The target is an HNH/endonuclease VII fold putative polymorphic toxin from Pseudomonas rhodesiae, or possibly one domain of it. Its site consists mostly of loops, with some helix and strand, and the binder is an antibody Fv.

Target sequence: MSGYPARNGAFKRAKLIGNVPRQQHPSKSYKVKIKDQDQYTEGRVYVFELNERKIEIHEHSLGHKKGNLGPHFNTEISIKDKKIPLKNNTDNHSYFKR

Starting heavy and light chains: VH: QVQLVQSGAEVKKPGESVKVSCKASGYTFINYATHWVRQAPGQGLEWMGWIYALVDYTQYNEKFKGRVTITADKSTSTAYMELSSLRSEDTAVYYCARLNKDGSYWGQGTTVTVSS VL: DIQMTQSPSSLSASVGDRVTITCKASQNINNKLAWYQQKPGKAPKLLISSASTLQSGVPSRFSGSGSGTDFTLTISSLQPEDFATYFCQQDYSQEYTFGQGTKVEIK

Predicted starting complex, target first:
């Protein structure tokens, strides 16, 4: 927790993982309900469509009890609708302080 | 301007390997797939595979899987295609390409001749 | 993989003729089809993407139609510079496939 950036700094890192231009706005964003053990919390998904590459940034603003995870973004990269694993040791979680 | 520049022609013997380079310029190399396509004399186009350097992810034509290796060097914006266990039927012009809906960009081609 | 079959394999035509080339996919590829032109000794050039979208700088005499499995490239009035080999190509799947080509020759 100590040393984590504010939300906007974490979002910037989440975009960098997908090599999304700094000033690029999402093509769409929407709220989702996240099942976490025996309850639901609100999350958001930000979608960037860059040619055949799709970047989804999933916001878990309350974290996730099932992994003992604090507030974070997940970055997912898809090529032609196939989700592509990140390189070794790349953590797709970008943590932030609320 | 988008540009793809390939390494020069190669003459090989059966059983050897060849590695062709493709240096990209004029665009953000890691944001696009680099494809490899070959064409034997008098024949059609044959897709070999692609690499997406951002995530170091490849797809291969099953015909070549086991003989072809496609790699990339992000620091030099260069893709490579290595074909092993060469046969005479591998004689062809080998192209690298960026294939998008808004345009296609091709290297000049690299002639590989396999003869005994 | 998805096989792409072109018809005819070759044709002879005169300047001014209407030329039609067909491409059949072995399965539904929606509109994920491109047409390329290739002249001897040169790399292919993209003419049409997404079945019917004409590329910038490509003359309006070229048009593409179709969806699903059956696709057509039409040249409404053949010009001297149009004598070439034409390829269809699917980008529906992760593994791309080209048709075998159609050679358009001077009659």
């Amino acid at each position: 927790m100590s040393g984590y950036p504010a939300r906007n700094g974490a979002f910037k890192r989440a975009k960098l993982i997908g090599n999304v231009p700094r000033q690029q706005h999402p093509s769409k964003s929407y709220k989702v309900k996240i099942k976490d053990q025996d309850q639901y919390t609100e999350g958001r998904v930000y979608v960037f469509e860059l040619n055949e590459r799709k970047i989804e940034i999933h916001e878990h603003s309350l974290g996730h009890k099932k992994g003992n995870l604090g507030p974070h973004f997940n970055t997912e990269i898809s090529i032609k609708d196939k989700k592509i694993p990140l390189k070794n040791n790349t953590d797709n979680h970008s943590y932030f302080k609320r | 301007q988008v540009q793809l520049v390939q390494s020069g022609a190669e003459v090989k013997k059966p059983g050897e390997s060849v590695k062709v380079s493709c240096k990209a310029s004029g665009y953000t190399f890691i944001n696009y797939a680099t494809h490899w396509v070959r064409q034997a004399p008098g024949q059609g186009l044959e897709w070999m595979g692609w690499i997406y350097a951002l995530v170091d992810y490849t797809q291969y034509n099953e015909k070549f899987k086991g003989r072809v290796t496609i790699t990339a060097d992000k620091s030099t914006s260069t893709a490579y295609m290595e074909l092993s266990s060469l046969r005479s039927e591998d004689t062809a012009v080998y192209y690298c390409a960026r294939l998008n809906k808004d345009g296609s960009y091709w290297g000049q081609g690299t002639t590989v001749t396999v003869s005994s | 993989d998805i096989q792409m079959t072109q018809s005819p394999s070759s044709l002879s035509a005169s300047v001014g003729d209407r030329v039609t080339i067909t491409c059949k996919a072995s399965q539904n590829i929606n509109n994920k089809l491109a047409w390329y032109q290739q002249k001897p000794g040169k790399a292919p050039k993209l003419l049409i993407s997404s079945a019917s979208t004409l590329q910038s700088g490509v003359p309006s005499r070229f048009s593409g139609s179709g969806s699903g499995t059956d696709f057509t490239l039409t040249i409404s009035s053949l010009q001297p510079e149009d004598f070439a080999t034409y390829f269809c190509q699917q980008d529906y799947s992760q593994e791309y496939t080209f048709g075998q080509g159609t050679k358009v020759e001077i009659k």

Numbering runs sequentially along each chain, and binder residues are always marked heavy or light. On the target, the site takes in Ile17 to Asn19, Asn51 to Arg53, and a stretch from Ile77 to Leu86 that mixes hydrophobic residues with lysines. All structures and binding outcomes here are computed, not measured. Each mutant is built on and compared with the template, the best design so far.

Light Tyr96 to Asp is predicted to bind worse. The tyrosine in CDR-L3 hydrogen-bonds to the target's Glu52 and packs against Lys80, while the mutant has no reliable pose. Aspartate probably covers the lysine poorly and brings a negative charge near the glutamate.

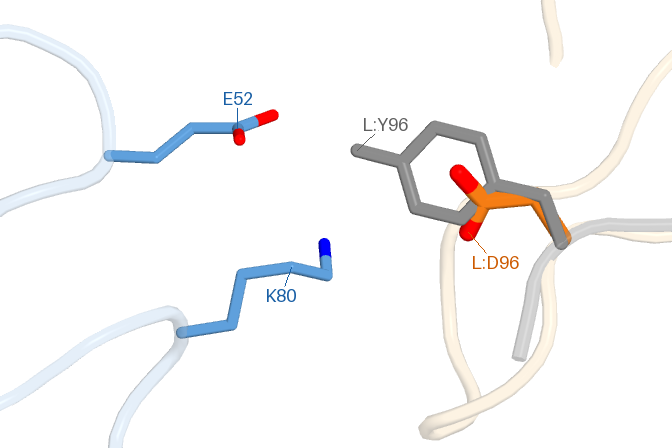
Light Tyr96 to Asp, laid onto the template's pose near Glu52 and Lys80, with the old side chain gray, the new one orange and target residues blue. These views use one predicted model apiece and draw its polar contacts as dashes; the description keeps to bonds found in a majority of the models.

Light Asp91 to Phe is expected to hurt. This CDR-L3 aspartate lies close to the like-charged Glu52, and its backbone hydrogen-bonds to Lys80. Phenylalanine removes the charge, but the model cannot place the mutant confidently, so the ring may be too bulky here.

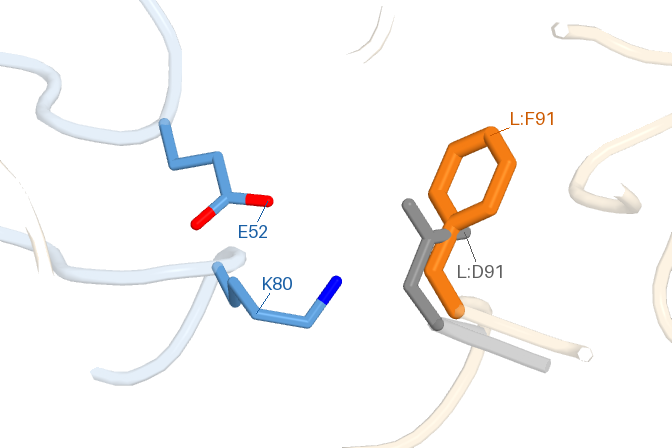
Light Asp91 to Phe, with the target's Glu52 and Lys80.

With heavy Ala33 to Thr, predicted affinity rises. The CDR-H1 alanine has no steady contact, whereas threonine hydrogen-bonds to Glu52 through both backbone and side chain and packs against it. Its hydroxyl and methyl plausibly suit the glutamate's charged tip and nonpolar stem. Glu52 also leaves light Asp91 and light Tyr96, the latter now hydrogen-bonding to Lys80, and heavy Tyr52 gains packing on Ile77 and Ile84. This mutant becomes the template.

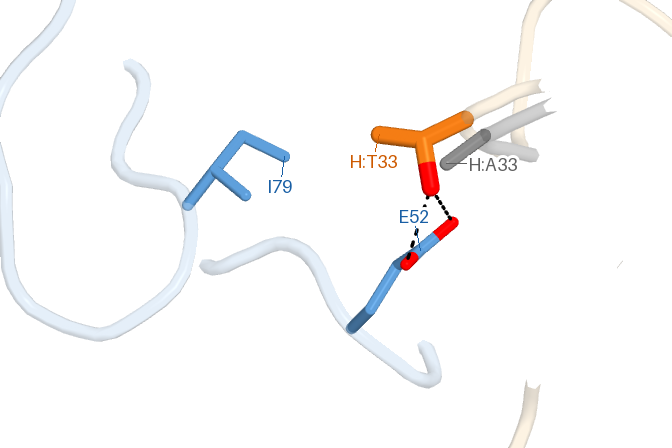
Heavy Ala33 to Thr, with the target's Glu52 and Ile79.

Heavy Thr33 to Asn is computed to be strongly unfavorable. No dependable pose replaces threonine's hold on Glu52. Asparagine can also donate hydrogen bonds, so the position seems to need a particular shape as well as polarity.

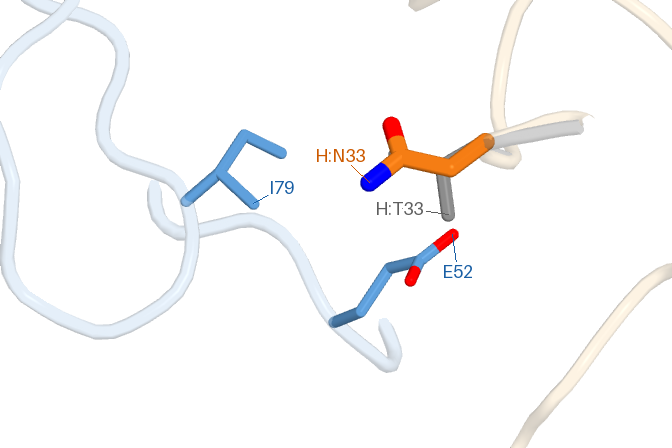
Heavy Thr33 to Asn, laid onto the template's pose near the target's Glu52 and Ile79.

Light Gln94 to Trp leaves predicted affinity about the same. The CDR-L3 glutamine hydrogen-bonds to the backbone of Ile79 and Lys80 and rests against Lys82. Tryptophan keeps the Ile79 bond and spreads over Ile79, Lys80, Lys82 and Ile84, but the Lys80 bond goes, as does the one from heavy Tyr57 to Lys82. Added packing and lost bonds may cancel, and the template stays.

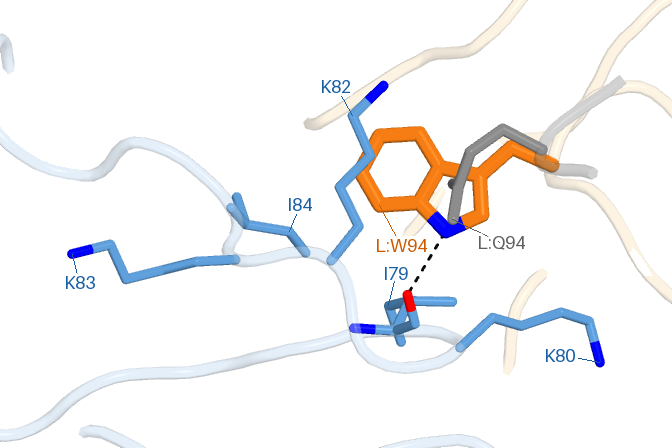
Light Gln94 to Trp, with the target's Ile79, Lys80, Lys82 and Ile84.

Light Tyr96 to His is computed to be roughly neutral and is not adopted. Histidine gives up tyrosine's hydrogen bond to Lys80 but still packs against it. A ring lying along the lysine appears to matter more than that bond.

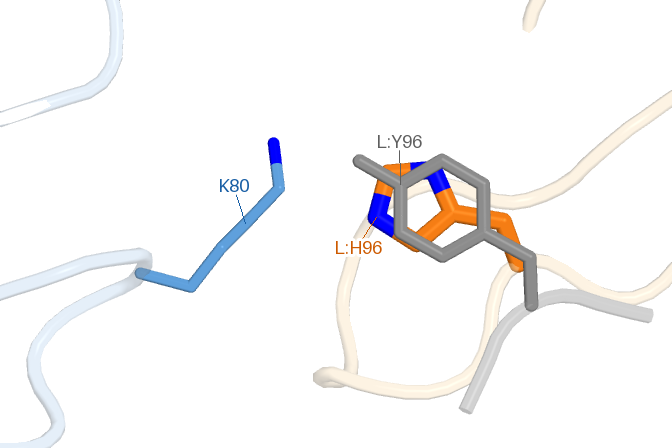
Light Tyr96 to His, with the target's Lys80.

Heavy Thr33 to Ser with light Asp91 to Asn is expected to be a much weaker binder. In the template these positions engage Glu52 and Lys80, respectively, and the mutant's pose is uncertain. One mutation removes a methyl and the other a charge, but their effects cannot be separated.

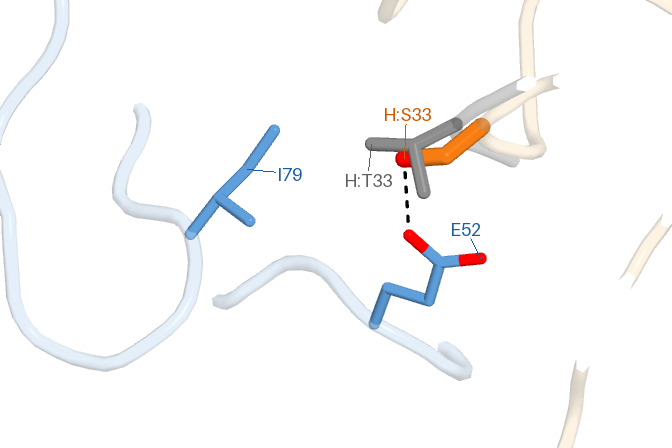
The heavy Thr33 to Ser mutation of this pair, with the target's Glu52 and Ile79.

For heavy Leu54 to His with heavy Tyr57 to Ala, predicted affinity falls sharply. In CDR-H2, the leucine lies against Gly18 and Asn19, while the tyrosine hydrogen-bonds to Lys82 and covers Ile84 and Pro85. The mutant yields no trustworthy pose. Either a more polar side chain at heavy 54 or the missing ring at heavy 57 could be responsible.

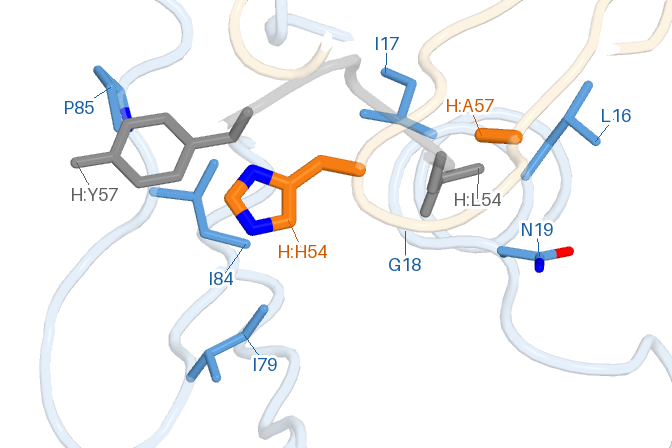
Heavy Leu54 to His and heavy Tyr57 to Ala, with the target's Gly18, Asn19, Ile84 and Pro85.

Light Asp91 to Tyr with light Ser93 to Pro is predicted to bind far worse. The tyrosine loses aspartate's backbone bond to Lys80 and finds no steady contact, while proline, like serine, only grazes Lys80. Light Gln94 also loses its bond to the Lys80 backbone, and heavy Tyr57 its bond to Lys82. A bulky ring, a rigid proline or both may distort CDR-L3.

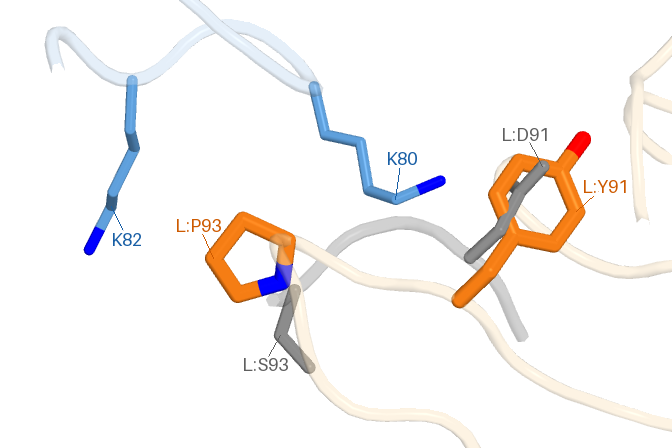
Light Asp91 to Tyr and light Ser93 to Pro, with the target's Lys80 and Lys82.

Heavy Val55 to Trp with light Tyr96 to Trp is expected to hurt considerably. The CDR-H2 valine packs on Leu86 and the tyrosine engages Lys80, but the mutant cannot be positioned with confidence. Both side chains grow, so crowding at either place is plausible.

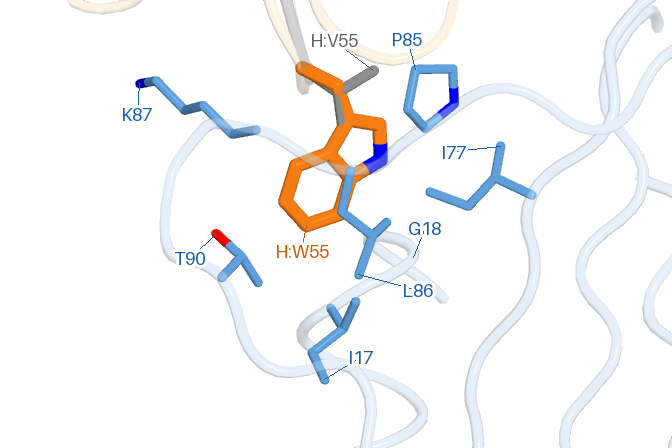
The heavy Val55 to Trp mutation of this pair, laid onto the template's pose near the target's Ile77, Pro85 and Leu86.

Heavy Tyr52 to Phe is computed to be favorable. The CDR-H2 ring still packs on Arg53, Ile77 and Ile79, though no longer on Ile84, and heavy Tyr32 gains packing on Glu52. The tyrosine hydroxyl has no hydrogen bond to the target, so removing it may avoid burying an unpaired polar group among isoleucines. This mutant is the new template.

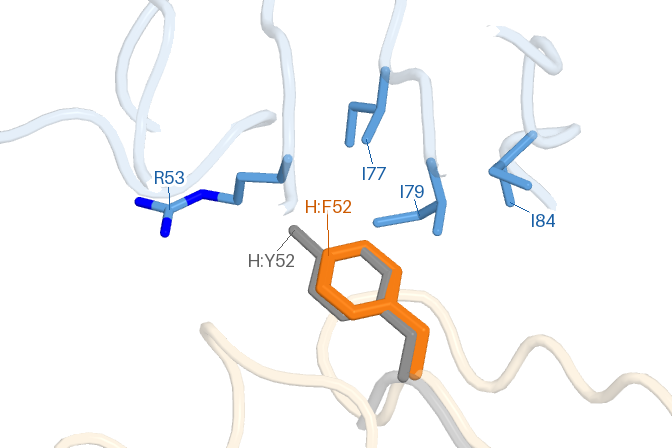
Heavy Tyr52 to Phe, with the target's Arg53, Ile77, Ile79 and Ile84.

Heavy Thr28 to Asn with heavy Thr33 to Ser is predicted to bind much worse. Heavy 28, in CDR-H1, merely brushes Asn19 before and after. Serine keeps the hydrogen bonds to Glu52 but loses the packing, while heavy Tyr32 stops packing on Glu52 and heavy Phe52 on Ile77. This points toward threonine's methyl, although the serine is not tested alone.

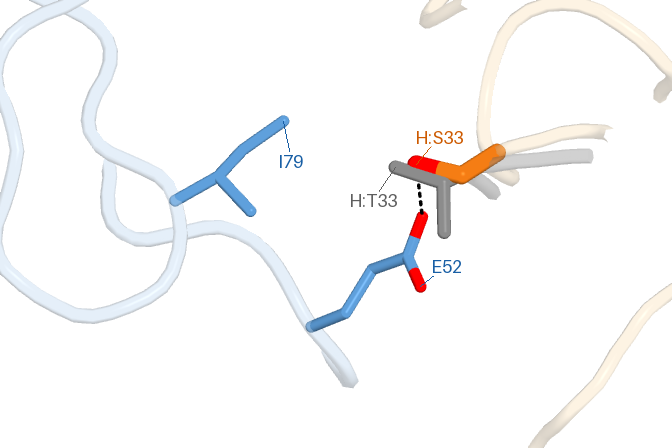
The heavy Thr33 to Ser mutation of this pair, with the target's Glu52 and Ile79.

Heavy Tyr32 to Trp with light Gln94 to Trp is expected to be a stronger binder. Heavy Trp32 packs on Asn51 and Glu52, as tyrosine does, but with a broader ring. Light Trp94 again trades the Lys80 backbone bond for wider packing. Heavy Phe52 and heavy Val55 gain contact with Ile84, while heavy Asn31 loses its bond to Arg53 and heavy Trp50 leaves Ile79. Since light Trp94 alone is neutral on an earlier template, the gain may come from heavy Trp32 or from the combination. Both mutations enter the template.

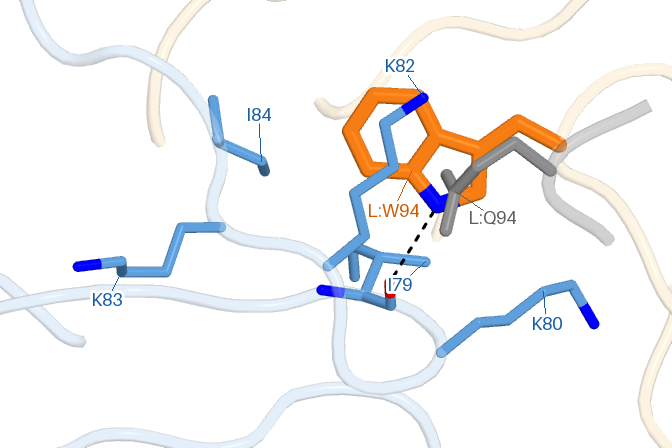
The light Gln94 to Trp mutation of this pair, with the target's Ile79, Lys80, Lys82 and Ile84.

Heavy Lys101 to Glu makes little difference to predicted affinity. Neither side chain at this CDR-H3 position touches the target steadily. Light Asp91 gains a salt bridge with Lys80 and heavy Thr33 packs on Ile79, but these contacts bring no clear computed benefit, and the template is unchanged.

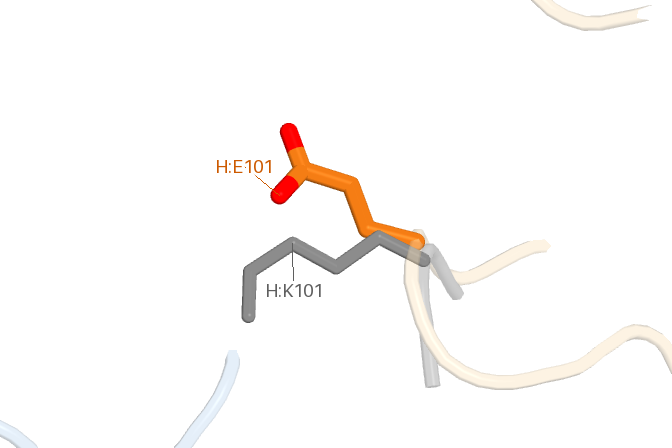
Heavy Lys101 to Glu, with no target residue close enough to be drawn.

Light Ser93 to Asp is predicted to bind about as well as the template and is not kept. Where serine skims Lys80, aspartate makes a backbone hydrogen bond to it and a salt bridge with Lys82. The cost of taking these charges out of water may offset their attraction.

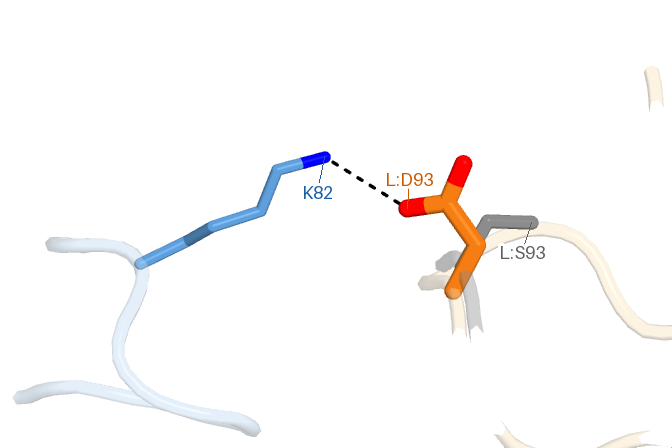
Light Ser93 to Asp, with the target's Lys82.

The best design overall carries heavy Tyr32 to Trp, heavy Ala33 to Thr, heavy Tyr52 to Phe and light Gln94 to Trp. It is predicted to bind far better than the starting antibody, with a confidently modeled interface.

Final heavy and light chains: VH: QVQLVQSGAEVKKPGESVKVSCKASGYTFINWTTHWVRQAPGQGLEWMGWIFALVDYTQYNEKFKGRVTITADKSTSTAYMELSSLRSEDTAVYYCARLNKDGSYWGQGTTVTVSS VL: DIQMTQSPSSLSASVGDRVTITCKASQNINNKLAWYQQKPGKAPKLLISSASTLQSGVPSRFSGSGSGTDFTLTISSLQPEDFATYFCQQDYSWEYTFGQGTKVEIK

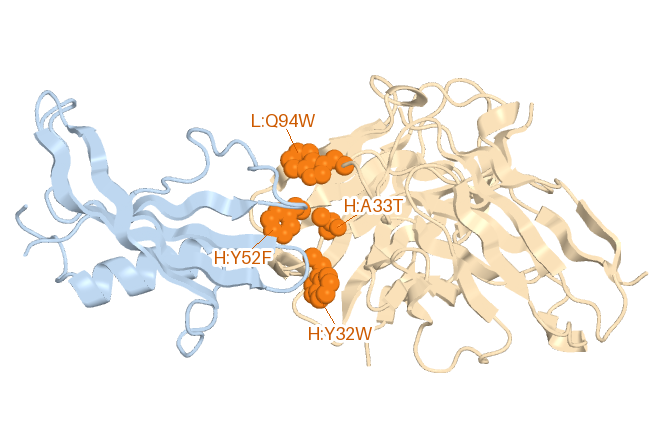
The final complex, with the target pale blue, the binder pale orange and the side chains that differ from the start as orange spheres.

For this target, the predictions favor threonine at heavy 33, where it both hydrogen-bonds to and packs against Glu52, and phenylalanine at heavy 52, against Arg53 and the isoleucines. They support tryptophan at heavy 32, over Asn51 and Glu52, together with tryptophan at light 94, across the loop from Ile79 to Ile84. Lys80 is best met by a moderate ring, tyrosine or histidine, at light 96 and by the backbone of light Asp91. Heavy Leu54, Val55 and Tyr57 supply surrounding packing and are worth retaining, though each is changed only in a pair.

The predictions argue against asparagine at heavy 33, aspartate at light 96 and aromatic bulk at light 91. With less certainty, they also disfavor serine at heavy 33, proline at light 93, and paired tryptophans at heavy 55 and light 96. New salt bridges to the target's lysines offer no clear predicted gain, so close fit around Glu52 and the isoleucines looks more valuable than added charge.